# Fitting a nanobody to the surface of RelE

A surface that mixes nonpolar side chains with charged ones poses a double problem: a binder must shield the former from water without stranding the latter. The site considered here, on the addiction module toxin RelE from an Alphaproteobacteria bacterium, is such a mixture, spread over helices and strands. All structures and binding effects below are predictions from computer models, with none measured.

The target sequence is: MFTVVENPYFIKKASKILTDEQRIELIDFISVNYNRGDTISGSGGVKKLRFAHQTGKGKSGASRVIYLVLDQKGCVHLIDIFEKNTKENLSDADKNAMKKLTEILKK

The starting nanobody is: QVQLVESGGGLVQSGDSLRLSCTASGRDFGEYVMGWYRQAPGKRRELVADILLPKSTLYADSVKGRFTISRDNTKDTVYLQMNSLKPEDTAVYYCNAVHIITSVQYWGKGTQVTVSS

In silico complex, binder last:
Amino acid sequence: MFTVVENPYFIKKASKILTDEQRIELIDFISVNYNRGDTISGSGGVKKLRFAHQTGKGKSGASRVIYLVLDQKGCVHLIDIFEKNTKENLSDADKNAMKKLTEILKK
Amino acid sequence: QVQLVESGGGLVQSGDSLRLSCTASGRDFGEYVMGWYRQAPGKRRELVADILLPKSTLYADSVKGRFTISRDNTKDTVYLQMNSLKPEDTAVYYCNAVHIITSVQYWGKGTQVTVSS
């Protein structure tokens, strides 16, 4: 069971998509299931995971969660969240920016 | 230290479009949530839109469907495309950068957008 750290931007975005109960459910789910997500290629290890929930504040019953697992620290950083059906189209520059962000988090 | 320089403001007619640009100088543009805020005279500064990843955006309800925020990390630049402008969109628009970890903020000097009927 890993400690889940909510990044400030994640909190802001989640407040538009999830109820408080659903956010707690996500945190509990991730604390155990952090290895289930797919690694975003070229991102320095950032993962994406589909979280199925009942429709909350948004229009979708599922969300994509962007997070980084820090095994050495026993924690998971929740970075971002958006509704299902948003396709992420990252350029190499966007992936490099994400990789640099992971370097800050790993400190 | 990050410095932010806005451009693209001006005087336009209701229904027109404008595109604002903000170029950041400094390190590690990708570590920042980039955003646009606006302030009309006598009003509080309010969020218009912000962006971290290409699909990771927030919009004020008053601009949803009309404004689009985007960023180009190869040019260290964030954009605000403003379509179907209304007189109530009249304000000084400020570029903002917030570090995703430390929450340290930087602000531009702002650019005036005026929409006449």

Residues are numbered sequentially along each chain, without an antibody numbering scheme. Each variant is made from the best design so far and compared with it.

## 1. L53F+L58A

In the binder's CDR2 loop, L53 rests against target M98, and L58 lies across target K12, K13 and K16. The predicted outcome of L53F+L58A for engagement of the target is a loss, and the starting design stays. The variant cannot be placed reliably, so its contacts are unknown. The ring may crowd its neighbours, or alanine may leave the lysines uncovered.

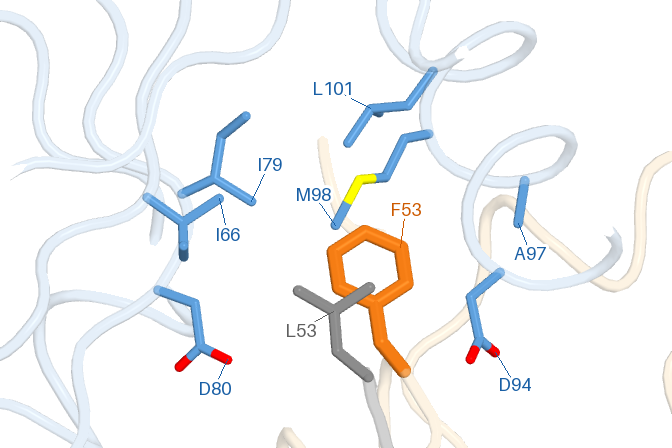
L53F near target D94, A97 and M98, with the old side chain in gray, the new one in orange and target residues in blue. Here and below, any dashes link polar atoms that lie close in one sampled model; the description keeps to bonds found in a majority of the models.

## 2. L58F

The binder is altered by L58F alone, at the leucine covering the three target lysines. Its predicted grip is thereby kept about as it was, and leucine stays. Phenylalanine contacts only K16. Lysine has a long hydrocarbon stem, which either nonpolar side chain can plausibly cover.

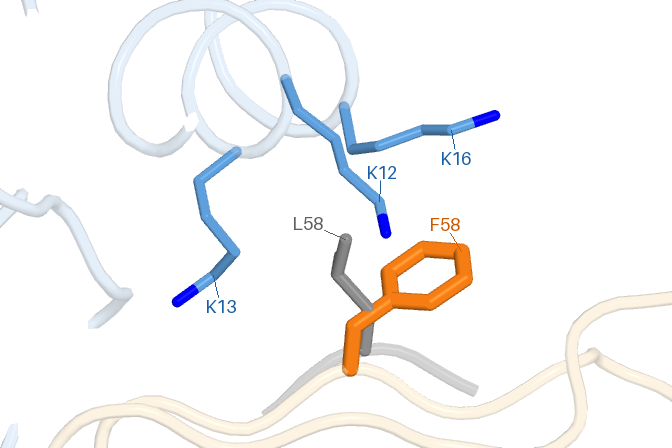
L58F beside target K12, K13 and K16.

## 3. V33D

Binder V33, in CDR1, sits against target Y9. Under V33D, the interface is expected to become much weaker, and valine is retained. No dependable binding geometry emerges. A carboxylate pressed against an aromatic ring would give up water without gaining a countercharge, a likely reason for the loss.

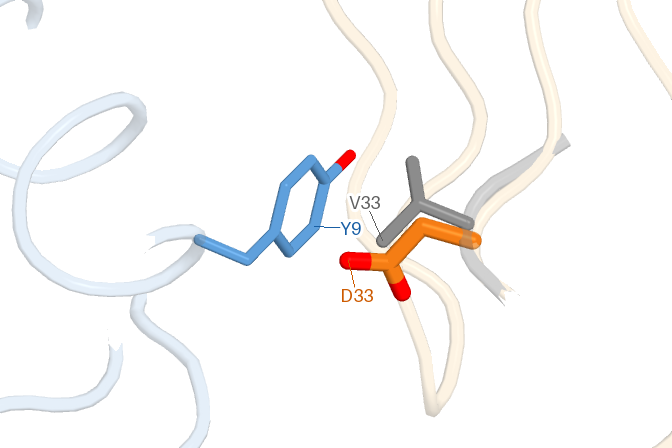
V33D near target Y9, with the variant laid onto the earlier design's pose.

## 4. G30I+L53V

Binder G30, in CDR1, only grazes target A97, while L53 contacts target M98. The short version for G30I+L53V: likely better binding. Both replacements are carried forward.

V53 meets target A97 as well as M98, and I30 lightly brushes target A97, K100 and L101. Binder L52 and S56 also gain contacts, with target L101 and F82 respectively. A closer nonpolar fit along this helix may explain the gain, though neither replacement can be credited separately.

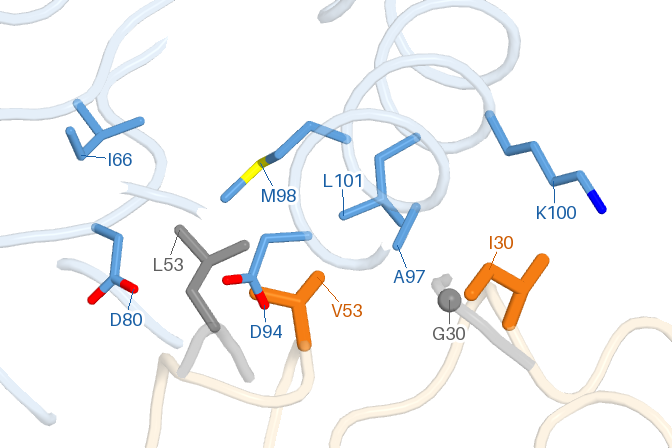
G30I+L53V near target A97, M98, K100 and L101.

## 5. V53G+S103G

Binder V53 lies against target A97 and M98, and S103, in CDR3, skims target P8. For V53G+S103G, the computed outcome is a large loss, and neither is kept. The model finds no trustworthy pose. Glycine removes side-chain surface and makes a loop more flexible, which could be costly at either position.

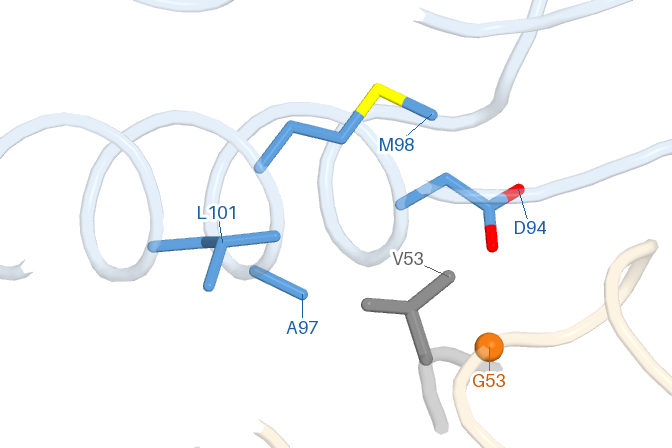
V53G near target D94, A97, M98 and L101.

## 6. P54Y

P54Y alters a CDR2 proline that contacts target D94. The binder's modelled grip is thereby tightened, and this becomes the best design so far.

Tyrosine lies against target D80, D94 and M98 and hydrogen-bonds to D80. Binder S56 gains a hydrogen bond to target K13, while L52 leaves target L101. The ring probably fills space that proline cannot reach.

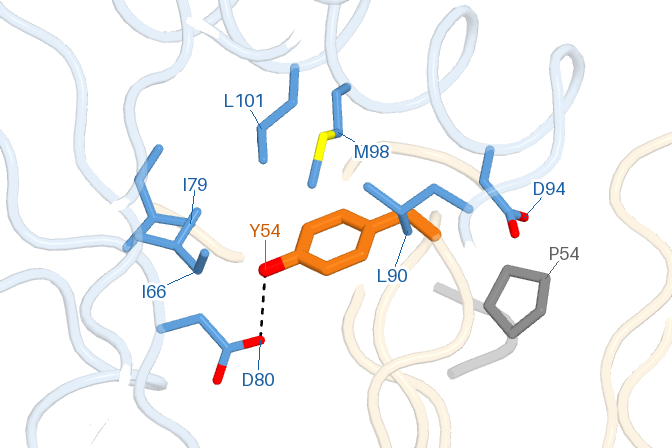
P54Y among target D80, D94 and M98, with the old binder laid onto the new pose.

## 7. V33I+Y54W

Binder V33 touches target Y9, and Y54 spans target D80, D94 and M98. Under V33I+Y54W, the interface is predicted to become stronger, and both are adopted.

I33 reaches target N7 as well as Y9. W54 gives up the D80 hydrogen bond but nestles among target I79, L90, D94 and M98. Binder L52 adds target I79 and D80, and E31 adds target L101, although binder D50 loses its hydrogen bond to Y9 and V53 leaves A97. Greater nonpolar burial seems to outweigh the lost bonds, with each replacement's share unknown.

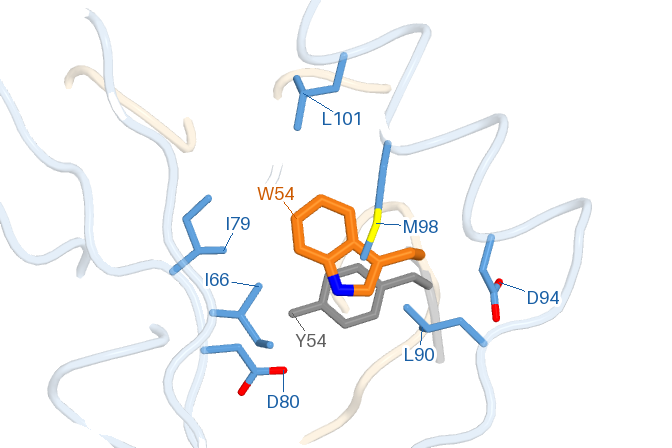
Y54W among target I79, L90, D94 and M98.

## 8. T57S+L58T

In CDR2, the backbone of T57 hydrogen-bonds to target Y9, and L58 now covers target Y9, K12, K13 and K16. In short, T57S+L58T likely means much worse binding, so it is set aside.

S57 preserves the backbone bond. T58 hydrogen-bonds to K12 and touches K13, but no longer reaches Y9 or K16. The binder framework also loses the Y37 hydrogen bond to K12 and the D61 salt bridge to K16. Threonine may be too short and polar here, though T57S could contribute.

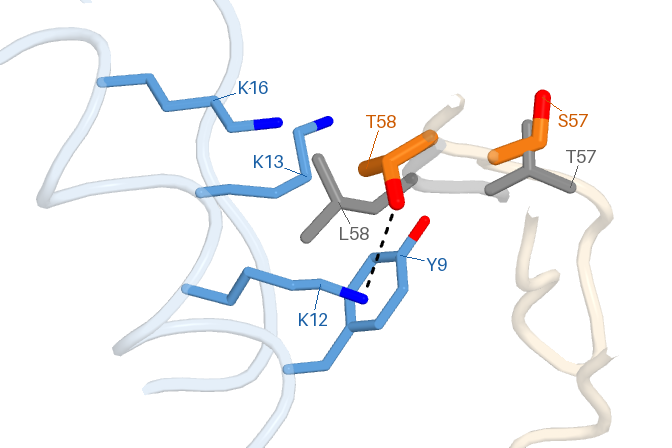
T57S+L58T beside target Y9, K12, K13 and K16.

## 9. D28E+I100P

Binder D28, in CDR1, scarcely meets target I104, whereas I100, in CDR3, contacts target I79 and L101. The predicted result of D28E+I100P is a large loss, and the pair is dropped.

E28 merely grazes target K100. P100 keeps target L101 but loses I79, as does binder L52. Proline's shorter reach and constrained backbone are plausible causes, although it is not tested alone.

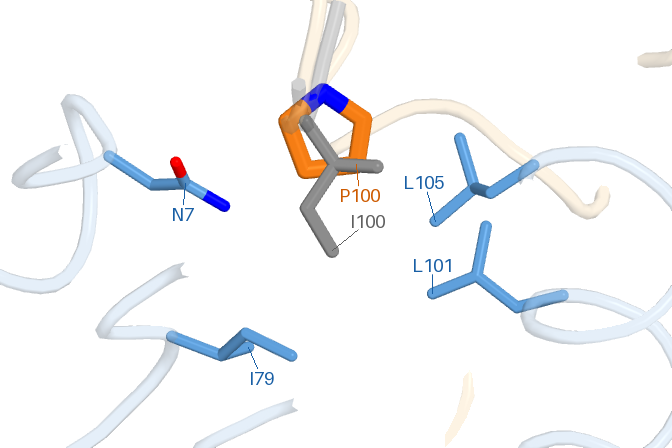
I100P near target I79, L101 and L105.

## 10. L52S+I101V

The binder is altered by L52S+I101V, where L52 contacts target Y9, I79 and D80, and I101, in CDR3, contacts target H77 and L105. Its computed grip is greatly loosened, and neither replacement stays.

S52 retains only Y9, and V101 trades H77 for target I104. Binder S56 loses its hydrogen bond to Y9. New hydrogen bonds from binder D50 to Y9 and W54 to D80 apparently cannot repay the loss of nonpolar bulk.

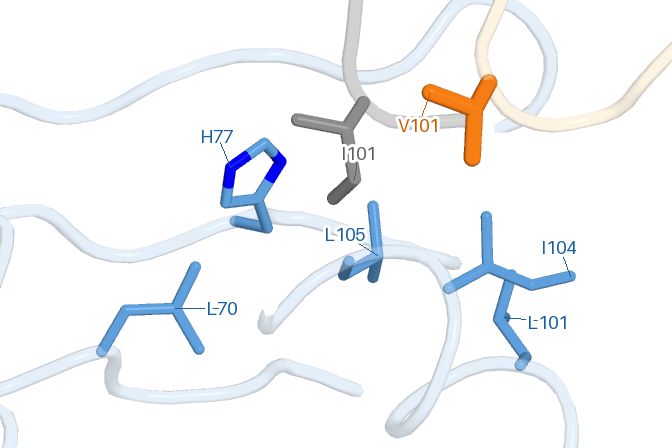
I101V near target H77, I104 and L105.

## 11. L58F

L58F returns in a changed binder, whose leucine covers target Y9, K12, K13 and K16. The interface is expected to become neither appreciably stronger nor weaker, so leucine remains.

The ring keeps all those partners. Binder L47 gains contact with K12, while binder Y37 and S56 lose hydrogen bonds to K12 and K13. Again, either large nonpolar residue appears to serve.

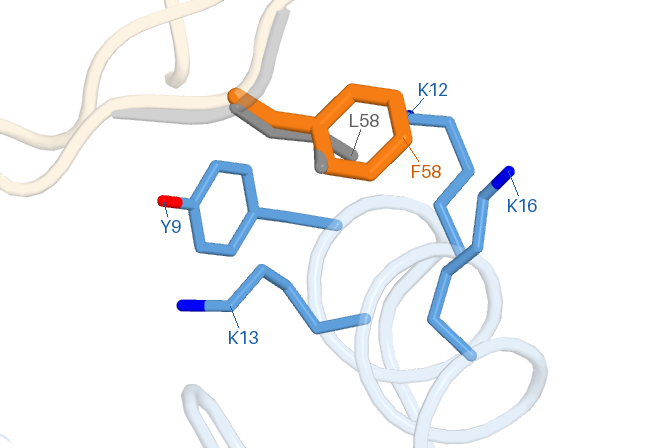
L58F against target Y9, K12, K13 and K16.

## 12. E31N+L58F

Binder E31, in CDR1, leans on target L101 and I104, and L58 covers Y9 and the lysines. The short version for E31N+L58F: likely far worse binding. The pair is discarded.

N31 keeps only a glancing contact with I104, and F58 holds just K13 and K16. Since L58F alone changes little in this same design, E31N is implicated, at least in this combination. Glutamate's longer stem may matter, as may its charge near target K100.

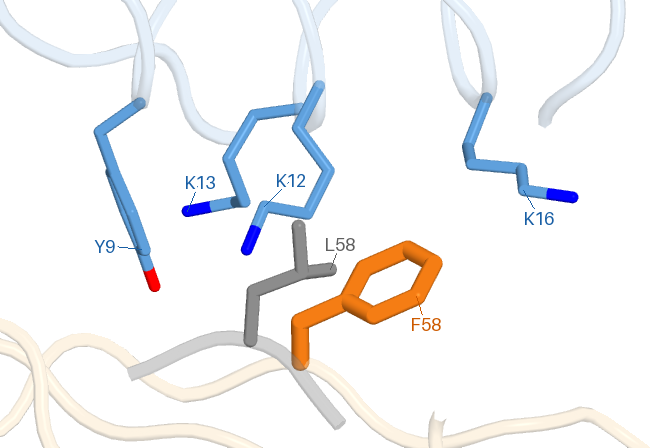
L58F near target Y9, K12, K13 and K16.

## 13. S56F

Binder S56, in CDR2, hydrogen-bonds to target Y9, K13 and D80. The modelled outcome of S56F is a large loss, and serine is kept.

Phenylalanine touches target Y9, I79, D80, A97 and M98, but the serine's hydrogen bonds vanish, as does the salt bridge from binder D61 to target K16. Added surface probably cannot replace a small hydroxyl that satisfies surrounding polar groups.

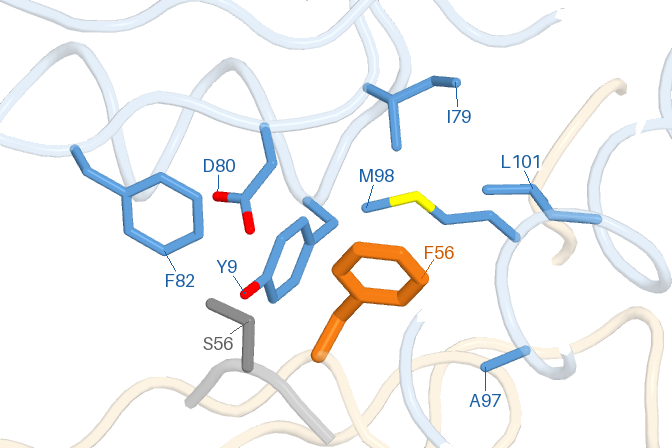
S56F among target Y9, I79, D80, A97 and M98.

## 14. T57W+I101L

T57W+I101L alters binder T57, whose backbone bonds to target Y9, and I101, which contacts target H77 and L105. The predicted grip is much loosened, and both are rejected.

W57 meets target T86 but loses the backbone bond, and binder S56 and L58 lose their hydrogen bond and contact, respectively, with Y9. The new leucine exchanges H77 for target I104. Tryptophan may displace CDR2, though both unfavorable variants at binder position 101 also lose H77.

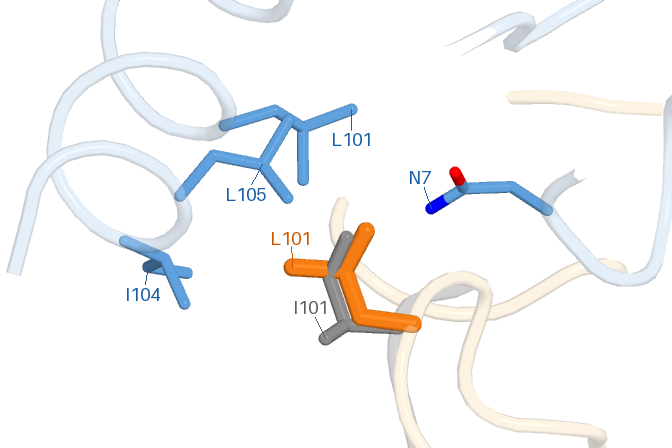
I101L near target L101, I104 and L105, with the old binder laid onto the new pose.

## 15. V98E+S103G

Binder V98 and S103, both in CDR3, rest against target P8. Under V98E+S103G, the interface is predicted to weaken, so the best design so far stands.

E98 forms a salt bridge with target K12, and binder K55 forms one with target D94. However, E98 leaves P8 and G103 hardly reaches it. Exposed ion pairs compete with water and may be worth less than the lost packing.

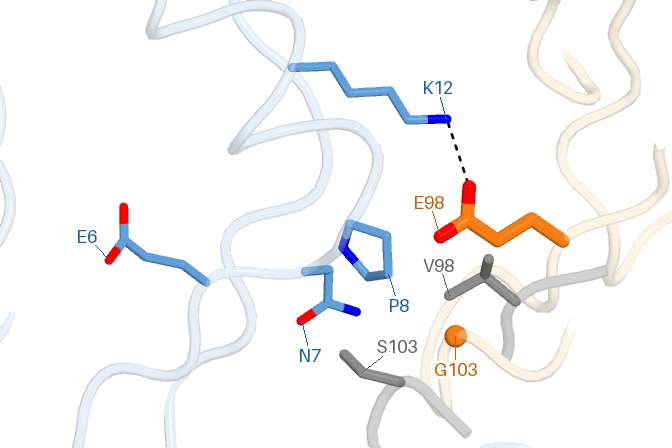
V98E+S103G near target P8 and K12.

## 16. K55R+S103G

Binder K55, in CDR2, only brushes target D94, while S103 contacts target P8. In brief, K55R+S103G likely binds much worse and is not carried forward.

R55 gains a salt bridge with D94 and a hydrogen bond to target S91. Yet G103 withdraws from P8, binder L52 leaves target I79, and binder S56 and L58 loosen their hold on target Y9. These losses may outweigh the polar gains. Every variant containing S103G is predicted to be worse, but none isolates it.

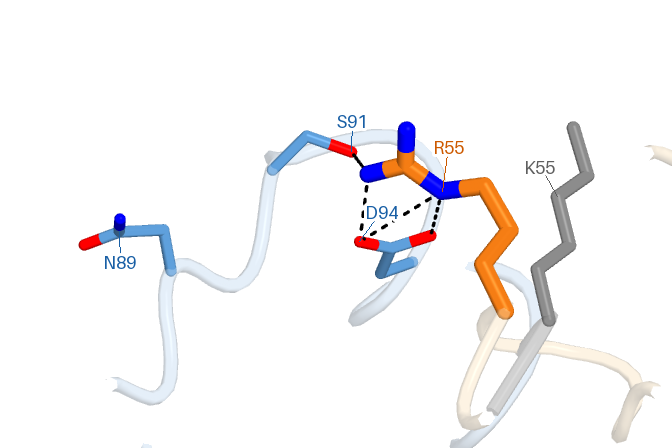
K55R near target N89, S91 and D94.

## 17. L52F+I100V

Binder L52 contacts target Y9, I79 and D80, and I100 contacts target I79 and L101. The expected outcome of L52F+I100V is a loss, and neither is adopted.

F52 trades D80 for target L101, while V100 loses I79. Binder S56 and T57 both lose their hydrogen bonds to Y9, although binder D50 gains one. Enlarging one residue while shrinking the other may disturb a closely matched fit.

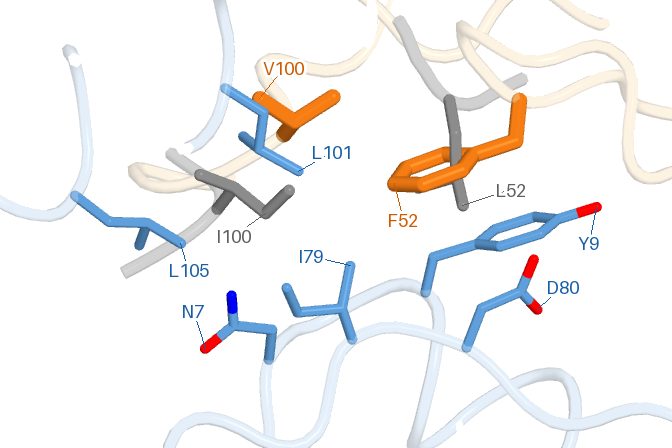
L52F+I100V near target Y9, I79, D80 and L101.

## What the target asks of a binder

The best design overall is variant 7, carrying G30I+V33I+L53V+P54Y with position 54 subsequently changed to tryptophan. Its interface is modelled with confidence, and it is predicted to bind far better than the starting nanobody.

Its sequence is: QVQLVESGGGLVQSGDSLRLSCTASGRDFIEYIMGWYRQAPGKRRELVADILVWKSTLYADSVKGRFTISRDNTKDTVYLQMNSLKPEDTAVYYCNAVHIITSVQYWGKGTQVTVSS

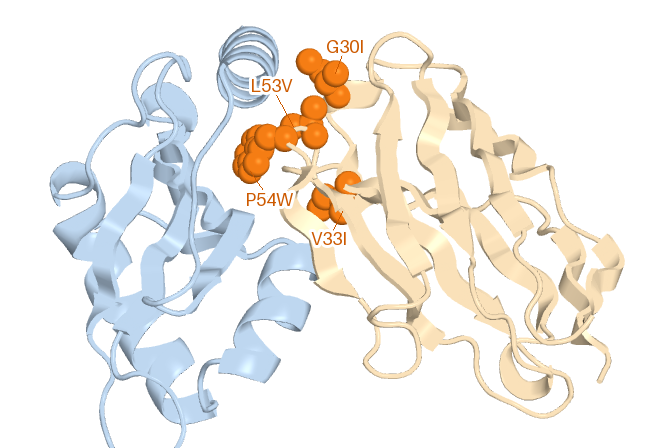
The final complex, with the target in pale blue, the binder in pale orange and side chains that differ from the start as orange spheres.

The predictions favor a large aromatic residue at binder position 54, facing target I79, L90, D94 and M98. Around it they favor aliphatic side chains: binder L52 and I100 against target I79, I101 against target H77 and L105, and I33 against target N7 and Y9. Binder I30 and V53 improve the prediction as a pair, and glutamate is preferred to asparagine at position 31, beside target L101 and I104. Position 58 accepts leucine or phenylalanine over Y9 and the lysine stems.

The favored polar contacts are specific. Binder S56 bonds to target Y9, K13 and D80, and the T57 backbone to Y9. Binder Y37 and D50 hold target K12, while the Y59 backbone and D61 hold K16.

The clearest things to avoid are aspartate at binder position 33 and a bulky ring at 56. Paired replacements also argue, less directly, against shortening the nonpolar contacts, putting glycine or proline at these loop contacts, or uncovering target P8. The predictions favor preserving a close fit over adding salt bridges at its expense.